# Fitting a helical minibinder to holo-[acyl-carrier-protein] synthase

The starting design is a 70-residue minibinder that lays two helices across the β-strands of its target, holo-[acyl-carrier-protein] synthase from Betaproteobacteria. All structures and binding effects here are computed estimates, untested by experiment.

Target sequence: MIYGVGTDIIQIARVQGVMERTNGRFAEKVLGPDELAKYHARKARSEKRGLAFLSTRFAAKEAFSKAIGLGMRWPMTWRAMELMNLPSGEPTPICHGELAAWLAERGLSVRVSVSDEHDFAVAFAIAERAGGAASQPTAL

Starting design: NDEEKEEAIKSFERAFNPMTRAFFRKASKVDDDEEKERLGKAFQKAANKLARDFMRTVREIEEEDDDDDQ

The predicted pose of the binder on its target:
Amino acid sequence: MIYGVGTDIIQIARVQGVMERTNGRFAEKVLGPDELAKYHARKARSEKRGLAFLSTRFAAKEAFSKAIGLGMRWPMTWRAMELMNLPSGEPTPICHGELAAWLAERGLSVRVSVSDEHDFAVAFAIAERAGGAASQPTAL
Amino acid sequence: NDEEKEEAIKSFERAFNPMTRAFFRKASKVDDDEEKERLGKAFQKAANKLARDFMRTVREIEEEDDDDDQ
Repeated sequence: MIYGVGTDIIQIARVQGVMERTNGRFAEKVLGPDELAKYHARKARSEKRGLAFLSTRFAAKEAFSKAIGLGMRWPMTWRAMELMNLPSGEPTPICHGELAAWLAERGLSVRVSVSDEHDFAVAFAIAERAGGAASQPTAL
Repeated sequence: NDEEKEEAIKSFERAFNPMTRAFFRKASKVDDDEEKERLGKAFQKAANKLARDFMRTVREIEEEDDDDDQ
């Protein structure tokens, strides 16, 4: 069962502007620890590669938040989901803490795709509910 | 079923991915910042509509399957 879908687009120049105004702290707000390590490795090659990486993750987290129906409301936070690449290069959302529990309770898995070119980053996410998932305990 | 769900996902990708590629091609030819912003907003609106229409179609298919009593 398809639970939801989300899309997002961001201008890389807007991300660059926020990074400049925050002296780089924006990346720490948006990226989890493993993502932040990847960001710094990309930035070491060029500022443009770092900004593209950050922009794709920002768009991915927005799209993900829409696909699960929460937006950026608890338990969905910027760092609660990290988009990491498998060895094949396929991006995979890794969810933590309360968000991971929230998704498991609902039997949800999410696919995420990102792409970027020159001026923009684009993402989509598709949330799927496993067939025959166990019912949640009845709330009091 | 899993096959119908996977076909639905592929159908969305077949619509979204070419739209994104066409957008990137158009945007790469534009230097004006105001025009870039307009293009980005137009793309976001089209992407949101595609997502909404896709979910409506999927829900209609699922509801028809649930209504089969025979």

The binder's first helix runs from the target's Met1 and Ile2, across Phe124 and Val122, to Phe120. Its second helix returns along the target's Ile9, Thr7, Val5 and Ile2. Salt bridges join binder Glu6 to target Arg111 and binder Lys36 to target Asp119.

Every edit changes a binder residue. Each design is built from, and compared with, the best one so far, called the incumbent.

## 1. K5R

Problem: Does K5R make the binder bind the target better in the model?

Solution: Yes, predicted binding goes up. In the first helix, Lys5 rests against the target's Met1 and Ile2. Arginine keeps both contacts and adds a salt bridge to the target's Glu128, probably because its longer side chain reaches the carboxylate more easily. K5R is carried forward.

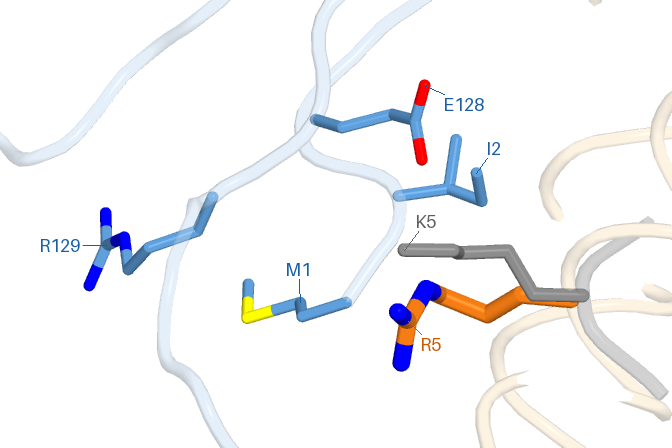
K5R beside target Met1, Ile2 and Glu128, with the old side chain gray, the new one orange and target residues blue, as in all close-ups. Each close-up shows one of several predicted models, with close polar atoms joined by dashes; the text counts only contacts that most of the models share.

## 2. I9V and F54V

Problem: Are I9V and F54V together worth making?

Solution: Probably not; binding is predicted to fall. Shortening binder Ile9 preserves contact with the target's Ile2 and Ile126 but gives up Glu128. In the second helix, Phe54 touches target Val5, whereas valine finds no steady partner. Binder Glu6 also loses its salt bridge. Thinner packing is a plausible cause, though neither edit is isolated.

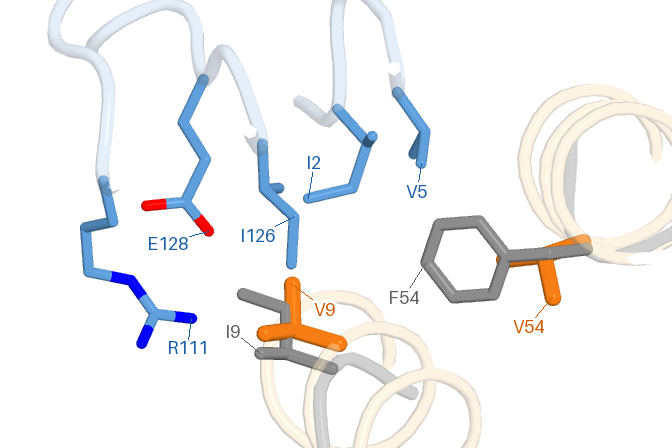
I9V and F54V with target Ile2, Val5, Ile126 and Glu128.

## 3. R5Q and K36P

Problem: In what direction, if any, would R5Q with K36P move predicted binding?

Solution: Steeply downward. The model cannot place this design reliably, so its contacts are unknown. The edits remove the positive charges that pair with the target's Glu128 and Asp119, and proline may also disrupt the second helix. Any of these effects could contribute.

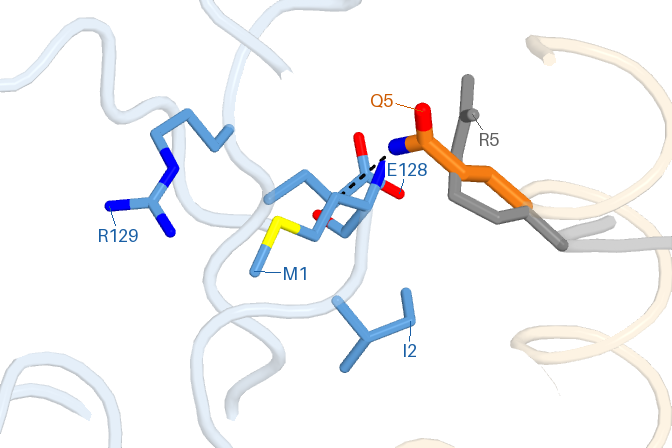
R5Q near target Met1, Ile2 and Glu128.

## 4. F23L and A47T

Problem: Can the design with F23L and A47T out-bind the incumbent in the model?

Solution: Yes, it can, by a large predicted margin. In the first helix, Phe23 touches the target's Ile9 and Phe120, while leucine keeps only Phe120. In the second, Thr47 retains alanine's contact with target Thr7 and adds a hydrogen bond to it, although binder Gln44 loses its hydrogen bonds to Thr7 and the Ile9 backbone.

Threonine's methyl and hydroxyl may suit a partner of the same mixed character, but the contacts do not explain so large a gain or show which edit supplies it. Both are carried forward.

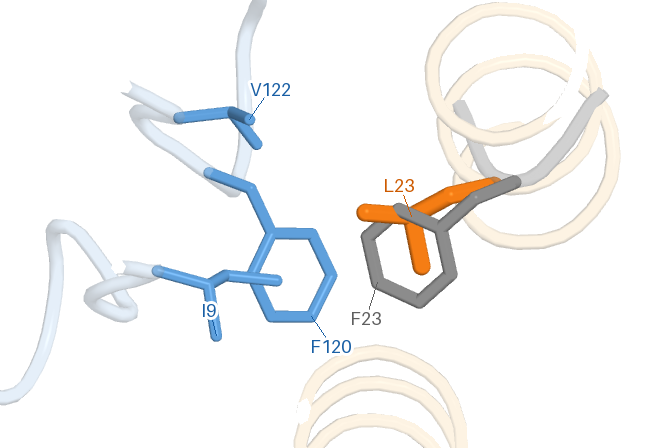
F23L among target Ile9, Phe120 and Val122.

## 5. G40I

Problem: Does G40I improve predicted binding?

Solution: No, the design is expected to bind much worse. Gly40, in the second helix, only grazes the target's Ile9 and Phe120. Isoleucine presses against both, but binder Lys36 stops packing against target Asp119. The likely lesson is that this spot has little room, so a branched side chain disturbs the fit even while making hydrophobic contacts.

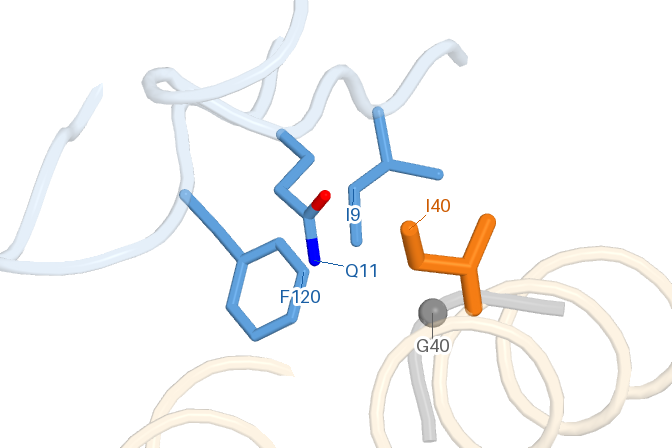
G40I with target Ile9, Gln11 and Phe120.

## 6. M55Q

Problem: Is M55Q worth making?

Solution: Probably not, since weaker binding is predicted. Met55 lies along the target's first strand, covering Ile2, Gly4 and Val5. Glutamine keeps the last two but loses Ile2. Although similar in length, it ends in a polar amide, which probably suits this nonpolar patch less well.

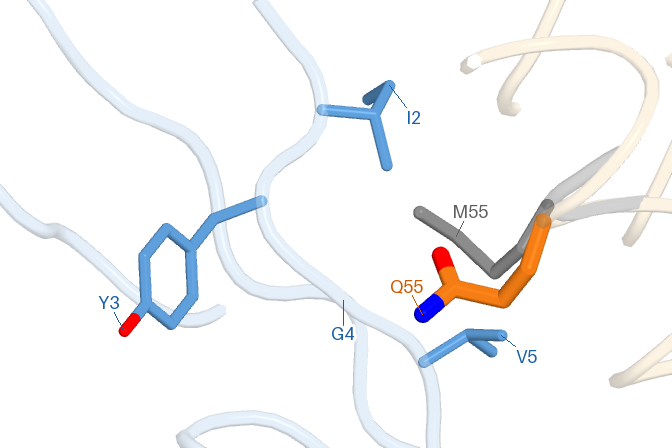
M55Q against target Ile2, Gly4 and Val5.

## 7. E37H

Problem: Which way, if either, would E37H move predicted binding?

Solution: Neither; it stays about where it is. Glutamate and histidine at this second-helix position both just brush the target's Gln11. The site seems too peripheral for its charge to matter much. The incumbent stays.

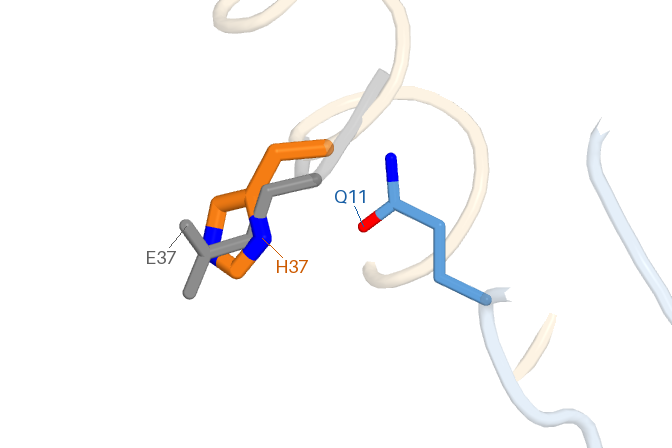
E37H near target Gln11.

## 8. A27S and Q44K

Problem: Can A27S with Q44K beat the incumbent's predicted binding?

Solution: Yes, it can. In the first helix, Ser27 preserves alanine's contact with the target's Phe120 and adds a hydrogen bond to Asp119 in the adjoining loop. Lys44 leans on target Ile9, as Gln44 does in the incumbent. A hydroxyl gained with little extra bulk is an appealing explanation, but the edits are not tested separately. Both are carried forward.

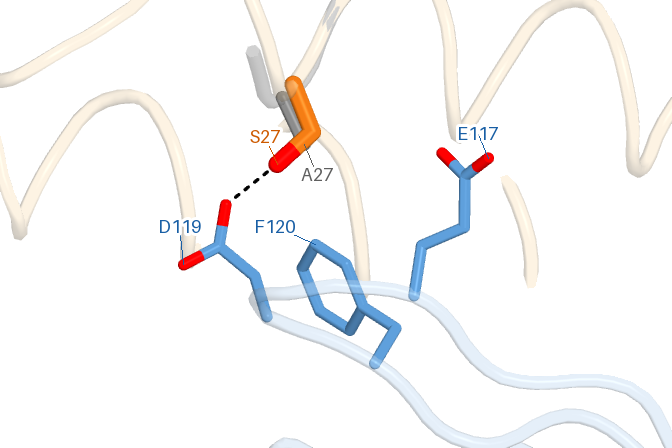
A27S beside target Glu117, Asp119 and Phe120.

## 9. F24Y and E37A

Problem: Do F24Y and E37A make the binder bind better in the model?

Solution: No, predicted binding stays about the same. Phe24, in the first helix, covers the target's Ser115, Asp116, Glu117 and Val122. Tyrosine adds hydrogen bonds to Ser115 and to the backbone of Ser115 and Asp116. Ala37 remains barely within reach of target Gln11, and binder Glu62 leaves target Met1. The new bonds may only repay the cost of taking polar groups out of water. Neither edit is kept.

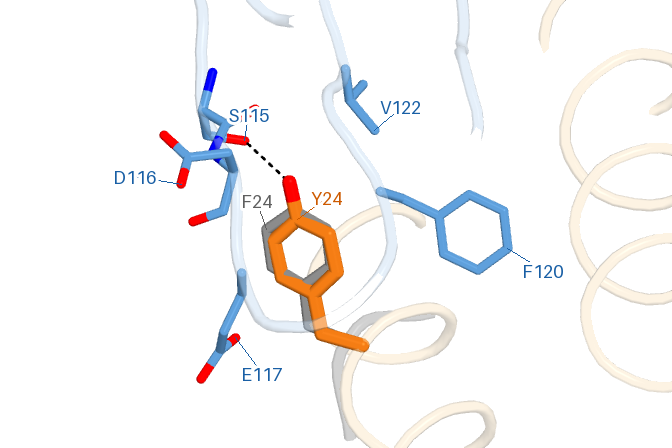
F24Y with target Ser115, Asp116, Glu117 and Val122.

## 10. E37Q and A51L

Problem: Is the combination of E37Q and A51L worthwhile?

Solution: Probably not; a large drop in binding is predicted. Gln37 remains at the margin by target Gln11. Ala51, in the second helix, scarcely reaches target Val5, whereas leucine contacts both Val5 and Thr7. Binder Glu62 gains a hydrogen bond to the target's Ile2 backbone, but Thr47 loses its packing against target Thr7 and Met55 loses Ile2. Since other replacements at position 37 appear harmless, crowding by leucine is the likelier cause.

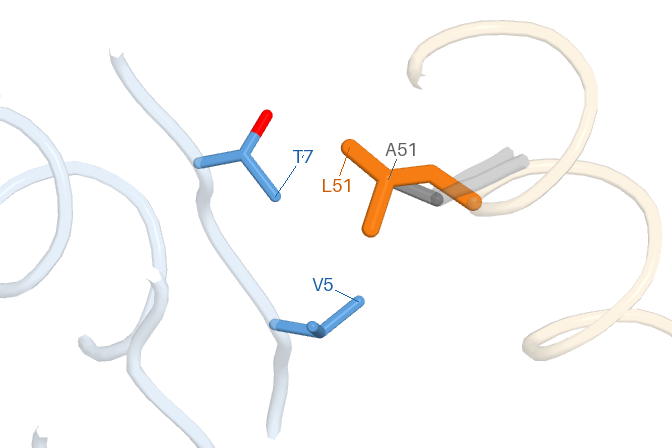
A51L facing target Val5 and Thr7.

## 11. V58P

Problem: In what direction, if any, would V58P shift predicted binding?

Solution: Downward. Val58 sits against the target's Ile2, while proline makes no lasting contact, and binder Glu62 parts from target Met1. Proline cannot donate a backbone hydrogen bond, so it may distort this end of the second helix.

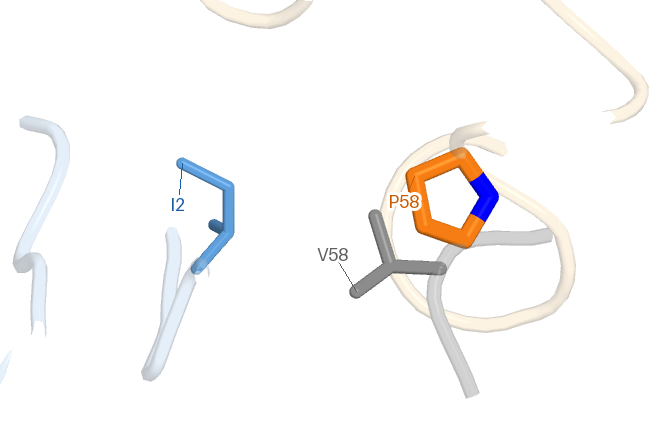
V58P near target Ile2.

## 12. E13K and F16H

Problem: Can the design with E13K and F16H out-bind the incumbent in the model?

Solution: No, it is predicted to fall far short. Lys13 keeps glutamate's contact with the target's Phe124 but brings a positive charge close to Arg111. A turn along the first helix, Phe16 spans the target's Thr7, Val122 and Phe124, whereas the smaller, more polar histidine reaches only Phe124. Repulsion and lost packing could both contribute, despite a hydrogen bond gained between binder Asn48 and target Thr7.

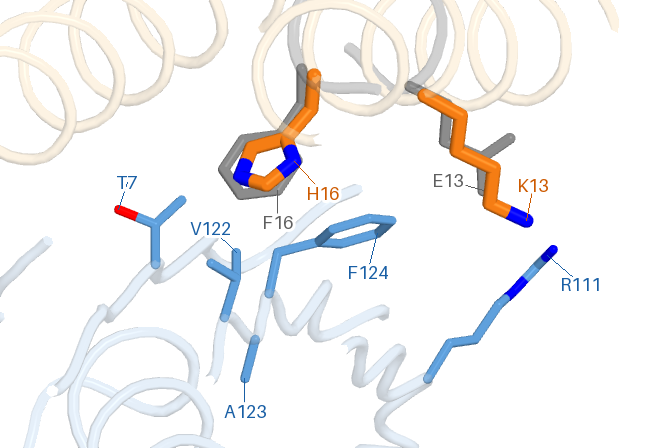
F16H and E13K with target Thr7, Arg111, Val122 and Phe124.

## 13. F16D and E62D

Problem: Do F16D and E62D strengthen predicted binding?

Solution: No, they weaken it greatly, and no dependable bound arrangement emerges. F16D replaces the ring covering the target's Thr7, Val122 and Phe124 with a short, charged group that would be costly to bury. E62D shortens the side chain touching target Met1. The first edit looks more disruptive, but that remains an inference.

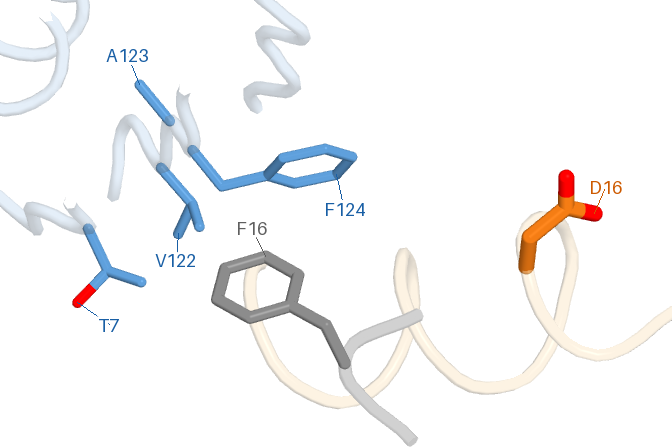
F16D laid onto the earlier design's pose, with target Thr7, Val122 and Phe124.

## 14. S27L and E62M

Problem: Are S27L and E62M worth making together?

Solution: Probably not; binding is predicted to fall sharply. Leu27 still touches the target's Phe120 but cannot form serine's hydrogen bond to Asp119. Binder Lys36 trades its salt bridge with Asp119 for contact with Phe120, Leu23 loses Phe120, and Ser28 meets target His118. Met62 hardly reaches target Met1. The rearrangement suggests that leucine is too bulky beside this loop, though E62M may share responsibility.

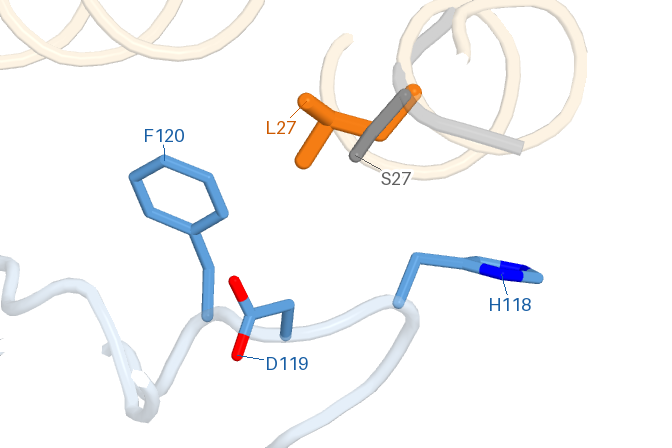
S27L beside target His118, Asp119 and Phe120.

## 15. E13K

Problem: Which way, if either, would E13K alone move predicted binding?

Solution: Downward. Lysine again keeps contact with the target's Phe124 while approaching Arg111, and binder Glu6 now lies near target Glu128. Both pairings bring like charges together, which probably explains the loss. The drop is smaller than in design 12, suggesting that F16H does harm of its own there.

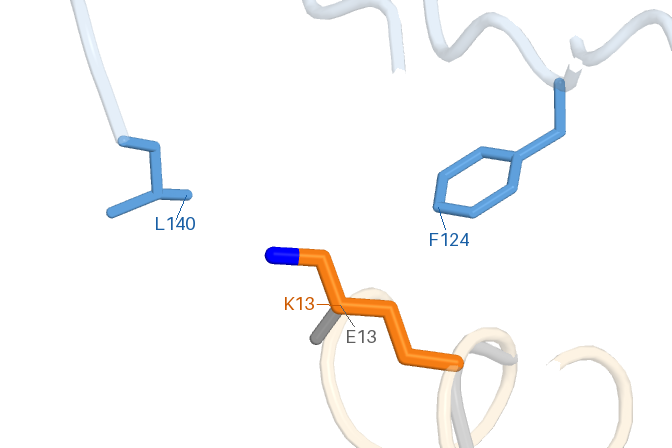
E13K with target Phe124 and Leu140.

## 16. R5E and K44M

Problem: Can R5E with K44M surpass the incumbent's predicted binding?

Solution: No, it falls short. Glu5 touches the target's Met1 and Ile2 but forfeits arginine's salt bridge to Glu128, while binder Glu6 sits close to that same acid. Binder Ile9 and Phe12 lose contact with target Glu128 and Ile126, respectively. Met44 rests on target Ile9 just as lysine does. Charge reversal is the likelier cause, consistent with design 1.

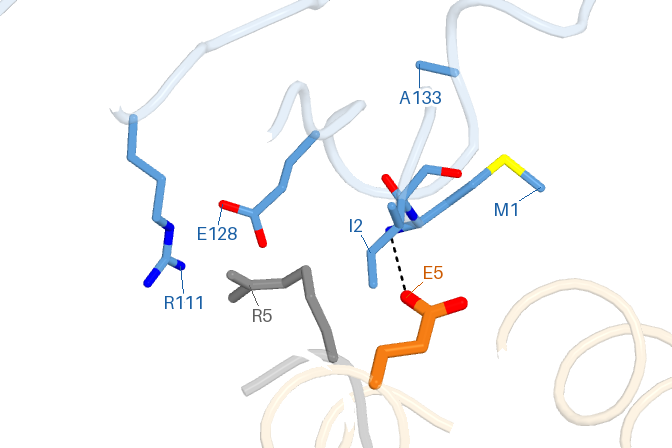
R5E near target Met1, Ile2, Arg111 and Glu128.

## 17. F54L

Problem: Does F54L make the binder bind better in the model?

Solution: No, it is predicted to bind much worse. Leucine touches the same target residues as phenylalanine, Ile2 and Val5. Elsewhere, binder Ala51 settles against Val5, Glu62 loses target Met1, and Glu6 nears target Glu128. These shifts do not readily explain so large a loss. The ring may fill space or brace the helices in a way that neither leucine nor the valine of design 2 can.

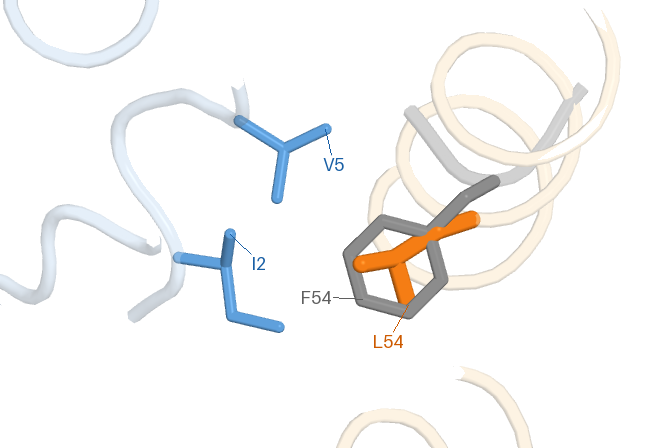
F54L against target Ile2 and Val5.

## 18. E13D and A51E

Problem: Is E13D with A51E a worthwhile change?

Solution: Probably not; predicted binding drops steeply, and the binder's placement becomes uncertain. E13D keeps the charge but shortens the side chain lying on target Phe124. A51E puts a larger, charged group beside nonpolar target Val5. That would fit the crowding suspected in design 10, although the two effects cannot be separated.

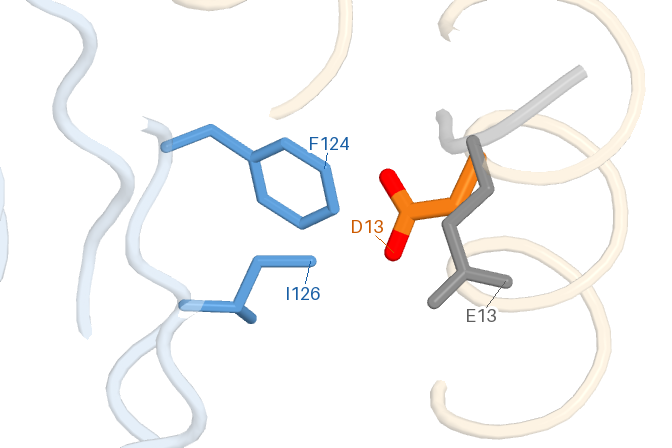
E13D laid onto the earlier design's pose, with target Phe124 and Ile126.

## 19. F12H and M55N

Problem: In what direction, if any, would F12H with M55N move predicted binding?

Solution: Far downward, with no trustworthy model of the complex. In the incumbent, Phe12 covers the target's Val5, Phe124 and Ile126, while Met55 covers Ile2, Gly4 and Val5. Both replacements are smaller and more polar, so together they probably undermine the hydrophobic patch around Val5.

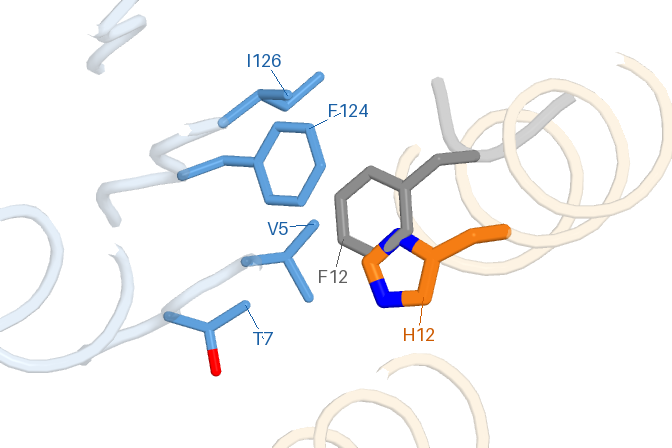
F12H with target Val5, Thr7, Phe124 and Ile126.

## The final design

Design 8 is the best overall. It carries K5R, F23L, A27S, Q44K and A47T, has a confidently modeled interface, and is predicted to bind far better than the starting design.

Final sequence: NDEEREEAIKSFERAFNPMTRALFRKSSKVDDDEEKERLGKAFKKATNKLARDFMRTVREIEEEDDDDDQ

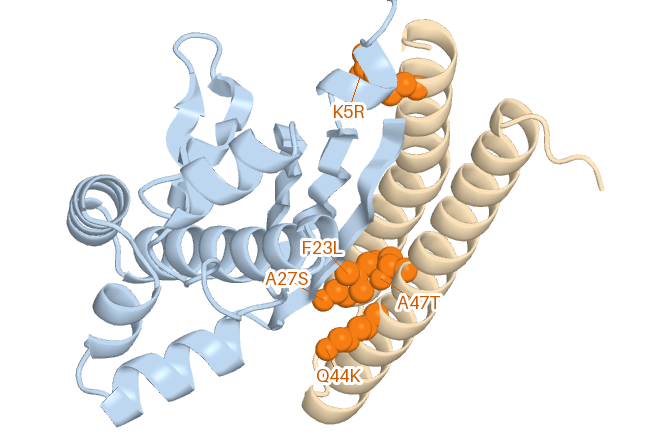
The final complex, with the target pale blue, the binder pale orange and side chains that differ from the start shown as orange spheres.

## What this target wants

The predictions favor a nonpolar core over the target's Ile2, Val5, Val122, Phe124 and Ile126. The binder supplies it with phenylalanines at 12, 16 and 54, supported by Ile9, Met55 and Val58. The evidence is most direct for Phe54, Met55 and Val58, each edited alone.

Around that core, they favor complementary polar groups on the binder: Arg5 for target Glu128, Glu6 and Glu13 toward Arg111, and Ser27 and Lys36 for Asp119. Leu23 with Thr47 is favored as a pair, as is Ser27 with Lys44, although Thr47 only packs against target Thr7 in the final model. Position 37 appears tolerant, and position 24 seems to accept phenylalanine or tyrosine.

The models argue against bulk at binder position 40 and probably at 27 and 51, smaller or polar side chains in the core, like charges facing each other, and proline within the second helix. Added contacts appear to help only when the surrounding fit can accommodate them.